# Shaping a minibinder for a DUF2249 domain-containing protein

The binder covers a patch of its target, a DUF2249 domain-containing protein, that has two kinds of chemistry. A pair of loop prolines, a leucine and a phenylalanine offer nonpolar surface, while an aspartate and an arginine in another loop offer opposite charges side by side.

Target sequence: MASHRSVVDRTDAPTDRQRTVLDVRSLGPPEPLQRTLETLAELPDEDVLVQRNDRAPQFLYPKLEDRGYVYETVETDDEVVTVVWRA

Starting 88-residue minibinder: GFLSEEEARDFLKQVLKDYGIEDISEEELRELLREVRKALSPELLREIYEYYREYREGRRPKSEELRRRRNRNFEEFERLVAEFLRRR

Predicted starting complex, target first:
Amino acid sequence: MASHRSVVDRTDAPTDRQRTVLDVRSLGPPEPLQRTLETLAELPDEDVLVQRNDRAPQFLYPKLEDRGYVYETVETDDEVVTVVWRA
Amino acid sequence: GFLSEEEARDFLKQVLKDYGIEDISEEELRELLREVRKALSPELLREIYEYYREYREGRRPKSEELRRRRNRNFEEFERLVAEFLRRR
């Protein structure tokens, strides 16, 4: 079973930075978006956010783009992981 | 039953507001509703509406299978809305 750490290695995200994992799979709309944006607001610019979700977070992407983040979403058998960082 | 025109419009407005989108015009809202009804069956839209209501009322799906199905259906809905917002 692949861990979310392994998923990050499949992205262009920096691998030598601290990671904050936010699991939103037990949350319903609109909490996944709200909690993710709250977490990003407190996240140091050098750190990487790893969001673990049941689905691709469609409303999150424009919010990330507006705030200058880079992101990649990777689908696995068990979950959908979105990795968020600053270039 | 299926959602009335008024119920569907109010639902879309609430979803958009919850996601921080308050600048949609009435014309845009009508257009979005038309696209949603074109892409989603009345039954599916009703299921999505009920899931959202249950969540806001503090209720959560009882089983993992039900949760996954409702999440897949809601993702499709969210994708349609997000694509619409990108094009406006």

All structures and binding effects here come from computation, not measurement.

At the start, Y19 in binder helix 1 rests against target P30, L33 and F59, and the tyrosines of binder helix 3 gather around target P29. From binder helix 4, R67 and E78 form salt bridges with target D54 and R55, respectively. Each design is made from and compared with the current lead, the best design so far.

## Design 1

Does Y52→L + Y55→S + N71→E reduce the binder's predicted affinity for the target?

Result: No, computed affinity seems steady. Binder L52 and S55 still reach target P29, suggesting that smaller side chains can serve there. Binder E71 trades a hydrogen bond to target D54 for a salt bridge to target R55, a gain perhaps offset by repulsion from D54. The starting design remains the current lead.

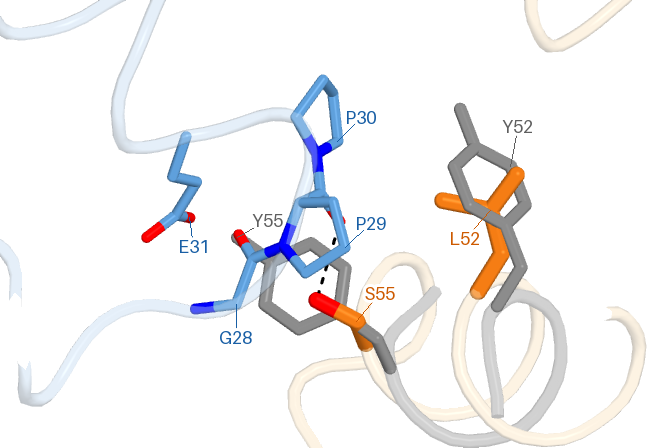
Y55→S and Y52→L beside target G28, P29, P30 and E31, with old side chains gray, new ones orange and target residues blue. In every panel, a dashed line is a polar contact in that particular model; the text goes by what most predictions agree on, which may be fewer bonds.

## Design 2

What does Y19→L + R67→K + F74→K do to predicted affinity?

Result: It lowers it, and no reliable bound structure emerges. Binder Y19 and F74 had covered nonpolar surface, including target P30 and P29. Losing both rings could be costly, as could disturbing binder R67's salt bridge with target D54. The changes are dropped.

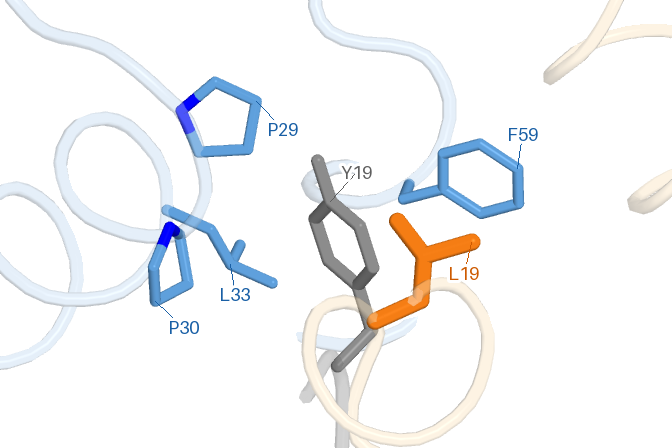
Y19→L beside target P29, P30, L33 and F59.

## Design 3

Is K17→R + R37→E + K38→R likely to make the binder stickier toward the target?

Result: Yes, it is predicted to be stickier, and this becomes the current lead. These positions in binder helices 1 and 2 make no consistent contact with the target before or after, so contacts do not explain the gain.

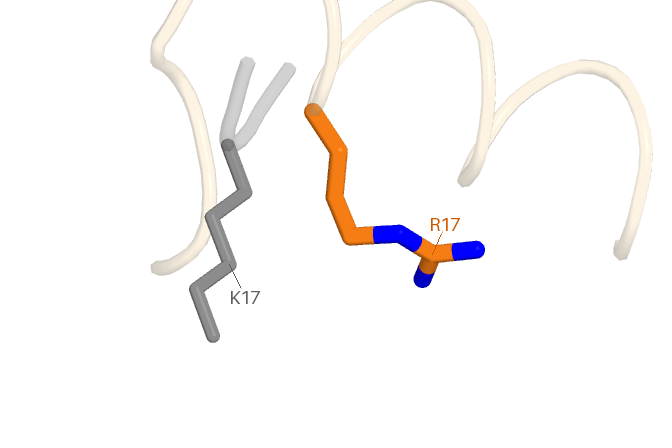
K17→R, with no target residue near enough to draw.

## Design 4

Does the R56→Y + E78→H variant improve modelled binding?

Result: No, it is a large predicted regression, with no dependable placement on the target. Histidine gives up the negative charge that paired binder E78 with target R55. That may contribute, but so may replacing R56 in binder helix 3, despite its lack of regular contact. Neither change is kept.

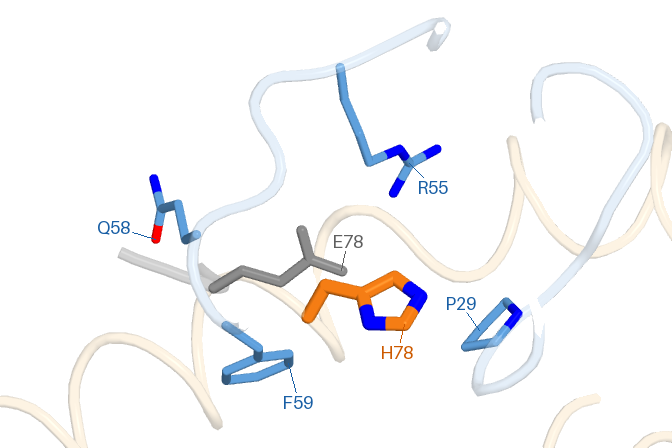
E78→H beside target P29, R55, Q58 and F59.

## Design 5

Is Y19→F + A82→G neutral as far as predicted binding goes?

Result: No, it is computed to be detrimental. Binder F19 still covers target L33 and F59 and also meets the prolines. In binder helix 4, G82 loses alanine's contact with target Q58 and only grazes target F59. Glycine may loosen the helix, or the tyrosine hydroxyl may matter. The current lead stands.

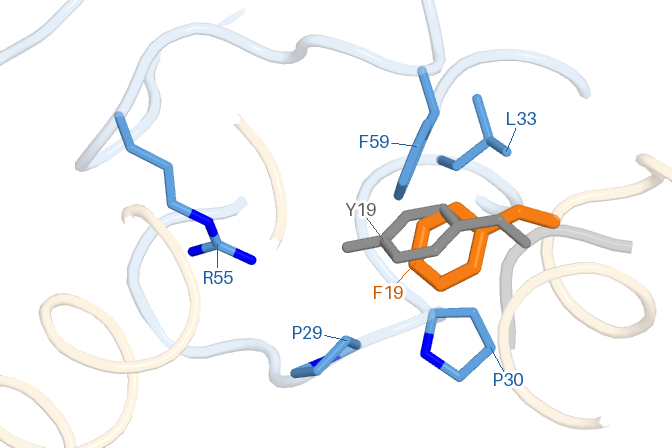
Y19→F among target P29, P30, L33, R55 and F59.

## Design 6

Does V15→T + R67→H + R79→L reduce expected affinity?

Result: No, modelled affinity seems steady. Binder H67 replaces the salt bridge to target D54 with hydrogen bonds to the backbone of target S26, L27 and G28, possibly an even trade. Binder L79 settles against target Q58, and position 15 stays out of the interface. The changes are not adopted.

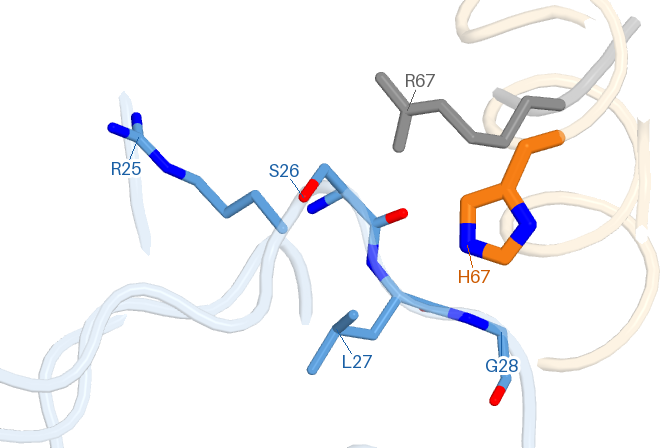
R67→H near target R25, S26, L27 and G28, with the old binder overlaid on the new pose.

## Design 7

What does R67→P + R70→M + E75→D do to computed affinity?

Result: It lowers it, so the current lead stays. Binder P67 loses the salt bridge to target D54, M70 merely brushes target P29, and D75 still leans on target R55. Proline is a plausible cause, since it lacks a backbone hydrogen bond donor and may distort binder helix 4.

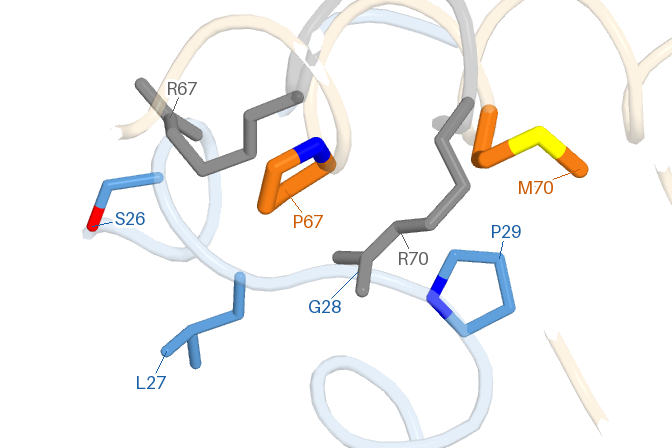
R67→P and R70→M near target S26 through P29, with the old binder overlaid on the new pose.

## Design 8

Is Y19→M + R56→L + E75→N likely to make the binder stickier?

Result: No, it is predicted to be much less sticky and is set aside. Binder M19 retains contact with target L33 and F59, L56 reaches target P30, and N75 stays against target R55. These contacts do not explain the drop, though flexible methionine may be a poor substitute for a rigid ring.

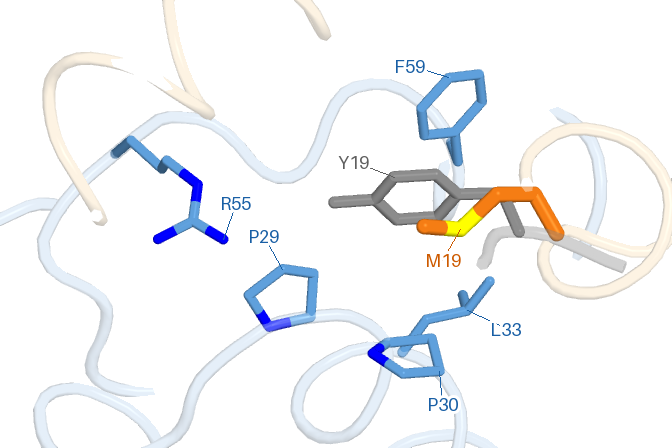
Y19→M among target P29, P30, L33, R55 and F59.

## Design 9

Does the D18→P + A82→L variant represent an improvement in predicted binding?

Result: No, it is a large computed regression. Binder P18 presses closer to target P30, L82 shifts from target Q58 to F59, and binder Y52 leaves target P29. Proline may strain helix 1, or the bulkier leucine may push the binder out of position. Both are discarded.

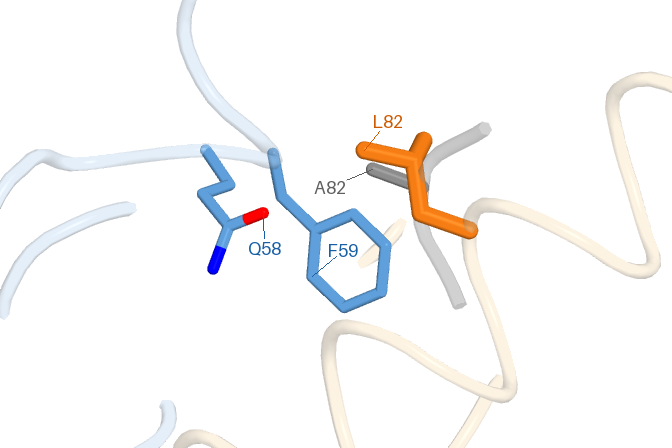
A82→L beside target Q58 and F59.

## Design 10

Is Y52→L + A82→T neutral for modelled binding?

Result: No, it is predicted to be strongly detrimental, and the bound arrangement is uncertain. Binder Y52 had touched target P29, and A82 target Q58. Y52→L is tolerated with other companions in design 1, so suspicion leans toward threonine, whose branched side chain suits helices less well than alanine's. The current lead holds.

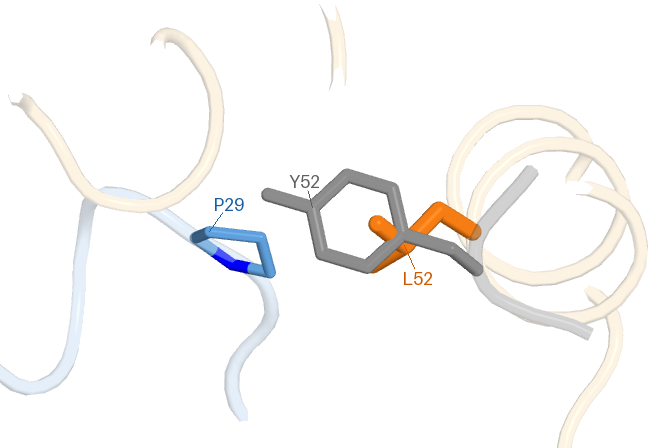
Y52→L beside target P29, with the variant overlaid on the earlier design's pose.

## Design 11

Does R60→A + E75→D + E78→M reduce computed affinity?

Result: No, predicted affinity seems steady. Binder M78 keeps contact with target F59 but loses the salt bridge to target R55, which binder D75 now supplies. This suggests that either position can provide the charge. Binder loop residue R60 has no lasting contact to lose here. The current lead is unchanged.

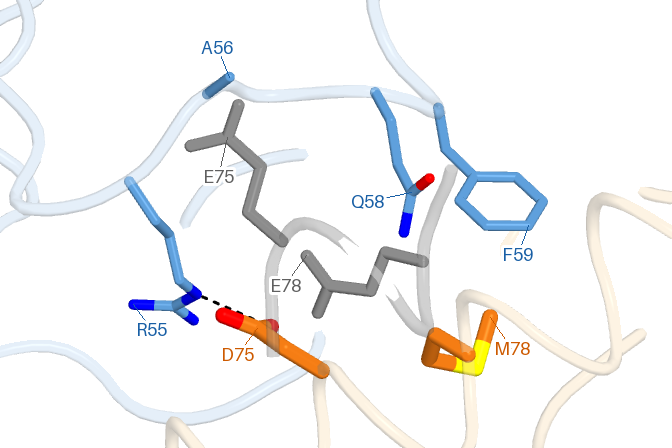
E78→M and E75→D beside target R55, A56, Q58 and F59.

## Design 12

What does L44→E + Y51→A + R67→H do to modelled affinity?

Result: It raises it, making this the current lead. Binder H67 hydrogen bonds to target D54 in place of the salt bridge, and binder N71 gains hydrogen bonds to target R55 and the D54 backbone. Binder positions 44 and 51 have no persistent target contact in either design. Changing them may let the helices settle differently, but no single change can take the credit.

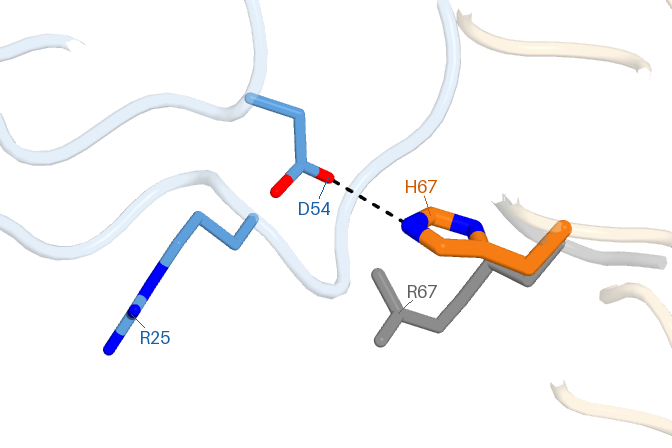
R67→H near target R25 and D54, with the old binder overlaid on the new pose.

## Design 13

Is Y19→G + R60→T + E78→Q likely to make the binder stickier?

Result: No, it is expected to be far less sticky, and no convincing complex forms. Glycine removes the ring covering target L33 and F59. In the current lead, binder R60 bonds to the target S26 backbone and pairs with target E31, while binder E78 pairs with target R55. Their neutral replacements cannot form salt bridges. The losses probably add up, and nothing is kept.

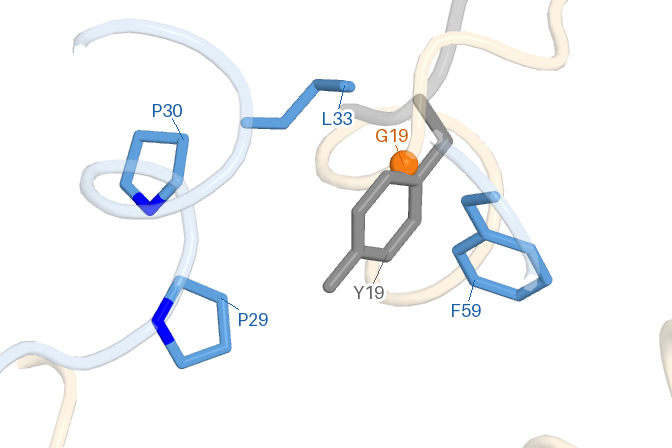
Y19→G beside target P29, P30, L33 and F59.

## Design 14

Does the H67→E + N71→E + E75→R variant improve computed binding?

Result: No, it is a severe predicted regression, without a trustworthy bound structure. Two binder residues that hydrogen bonded to target D54 become acidic, and one that lay against target R55 becomes basic. Repulsion between like charges is a reasonable inference. The current lead remains.

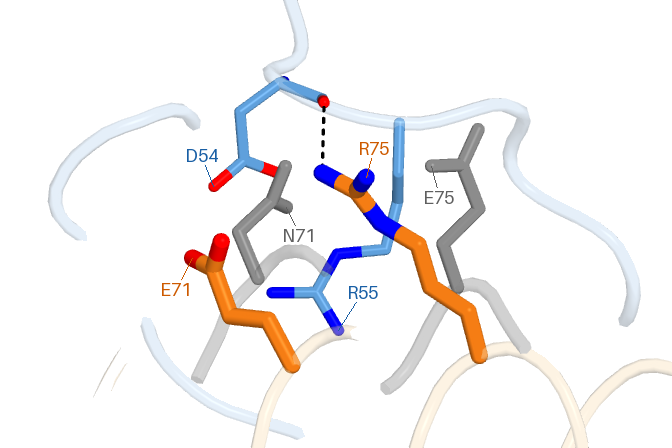
N71→E and E75→R beside target D54 and R55.

## Design 15

Is H67→R + R79→L neutral as far as predicted binding goes?

Result: No, it is computed to be beneficial and becomes the current lead. Binder R67 restores the salt bridge with target D54, while L79, like the arginine before it, only skims target Q58. The charge pair is the more visible explanation, although leucine's share is not isolated.

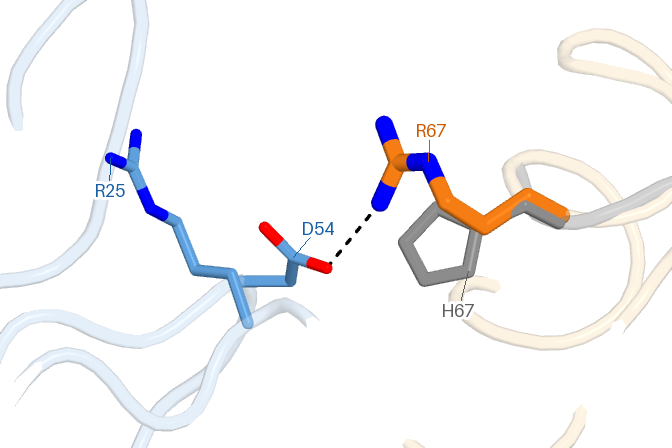
H67→R near target R25 and D54.

## Design 16

Does Y55→W + R86→Q reduce modelled affinity?

Result: Yes, predicted affinity falls sharply. Binder W55 gains contacts with target P30 and E31, including a hydrogen bond to E31, but binder R60 and N71 lose their bonds to the backbone of target S26 and D54. Binder position 86 stays off the interface, so the larger ring may be displacing the binder. Neither change is retained.

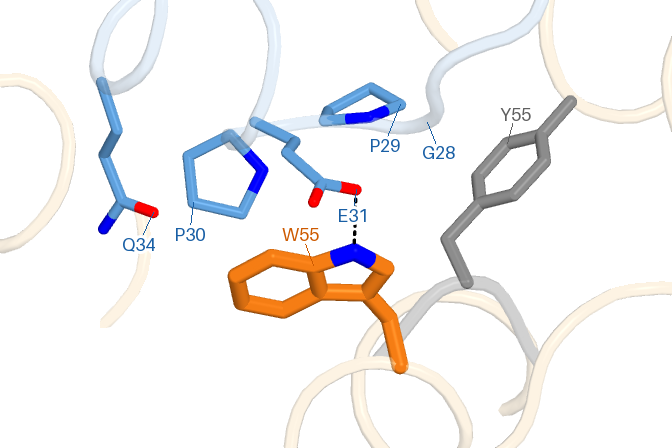
Y55→W beside target G28, P29, P30, E31 and Q34.

## Design 17

What does N71→H + E75→Y do to expected affinity?

Result: It lowers it, and the current lead stays. Binder H71 hydrogen bonds to target D54 but lacks asparagine's bonds to that residue's backbone and to target R55. Binder Y75 lies against target R55 and A56 and removes a like charge near the target's own E75, while binder F74 leaves target R55. The lost contacts may outweigh that relief.

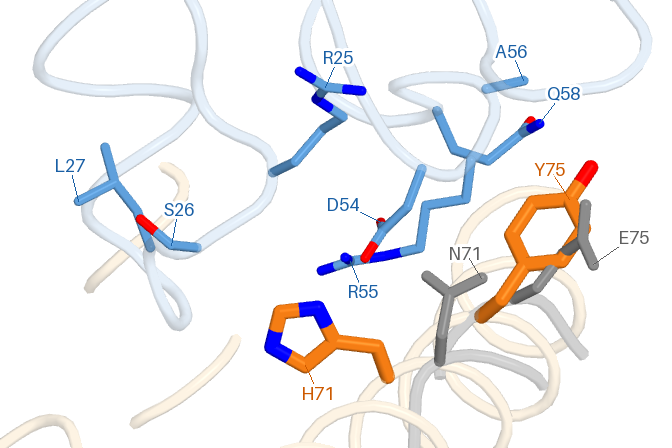
N71→H and E75→Y with target residues including D54, R55, A56 and Q58.

## What this target wants

The best overall is design 15, predicted to bind far better than the start. It carries K17→R + R37→E + K38→R + L44→E + Y51→A + R79→L. None of these residues makes substantial target contact in the final model, so any benefit they bring is probably indirect.

Final sequence: GFLSEEEARDFLKQVLRDYGIEDISEEELRELLREVERALSPEELREIYEAYREYREGRRPKSEELRRRRNRNFEEFELLVAEFLRRR

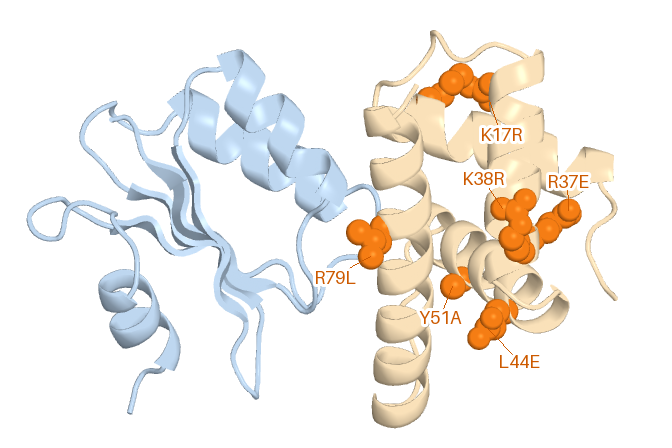
The final complex, with the target pale blue, the binder pale orange and side chains that differ from the start as orange spheres.

Because changes always come in groups, preferences at single positions are inferences. The predictions favor nonpolar cover for target P29, P30, L33 and F59, supplied by binder Y19, Y52, Y55, F74 and V81. Every design replacing Y19 fares worse, whereas positions 52 and 55 accept smaller residues in one combination.

They also favor complementary polar partners: binder R67 for target D54, with histidine a workable alternative; an acid at binder 78 or 75 for target R55; binder N71 hydrogen bonding to both target residues; and, in the later leads, binder R60 for target E31.

The predictions argue against placing like charges opposite both target D54 and R55, putting proline in the contacting helices, enlarging binder position 55 to tryptophan, and replacing the small, helix-friendly alanine at binder position 82.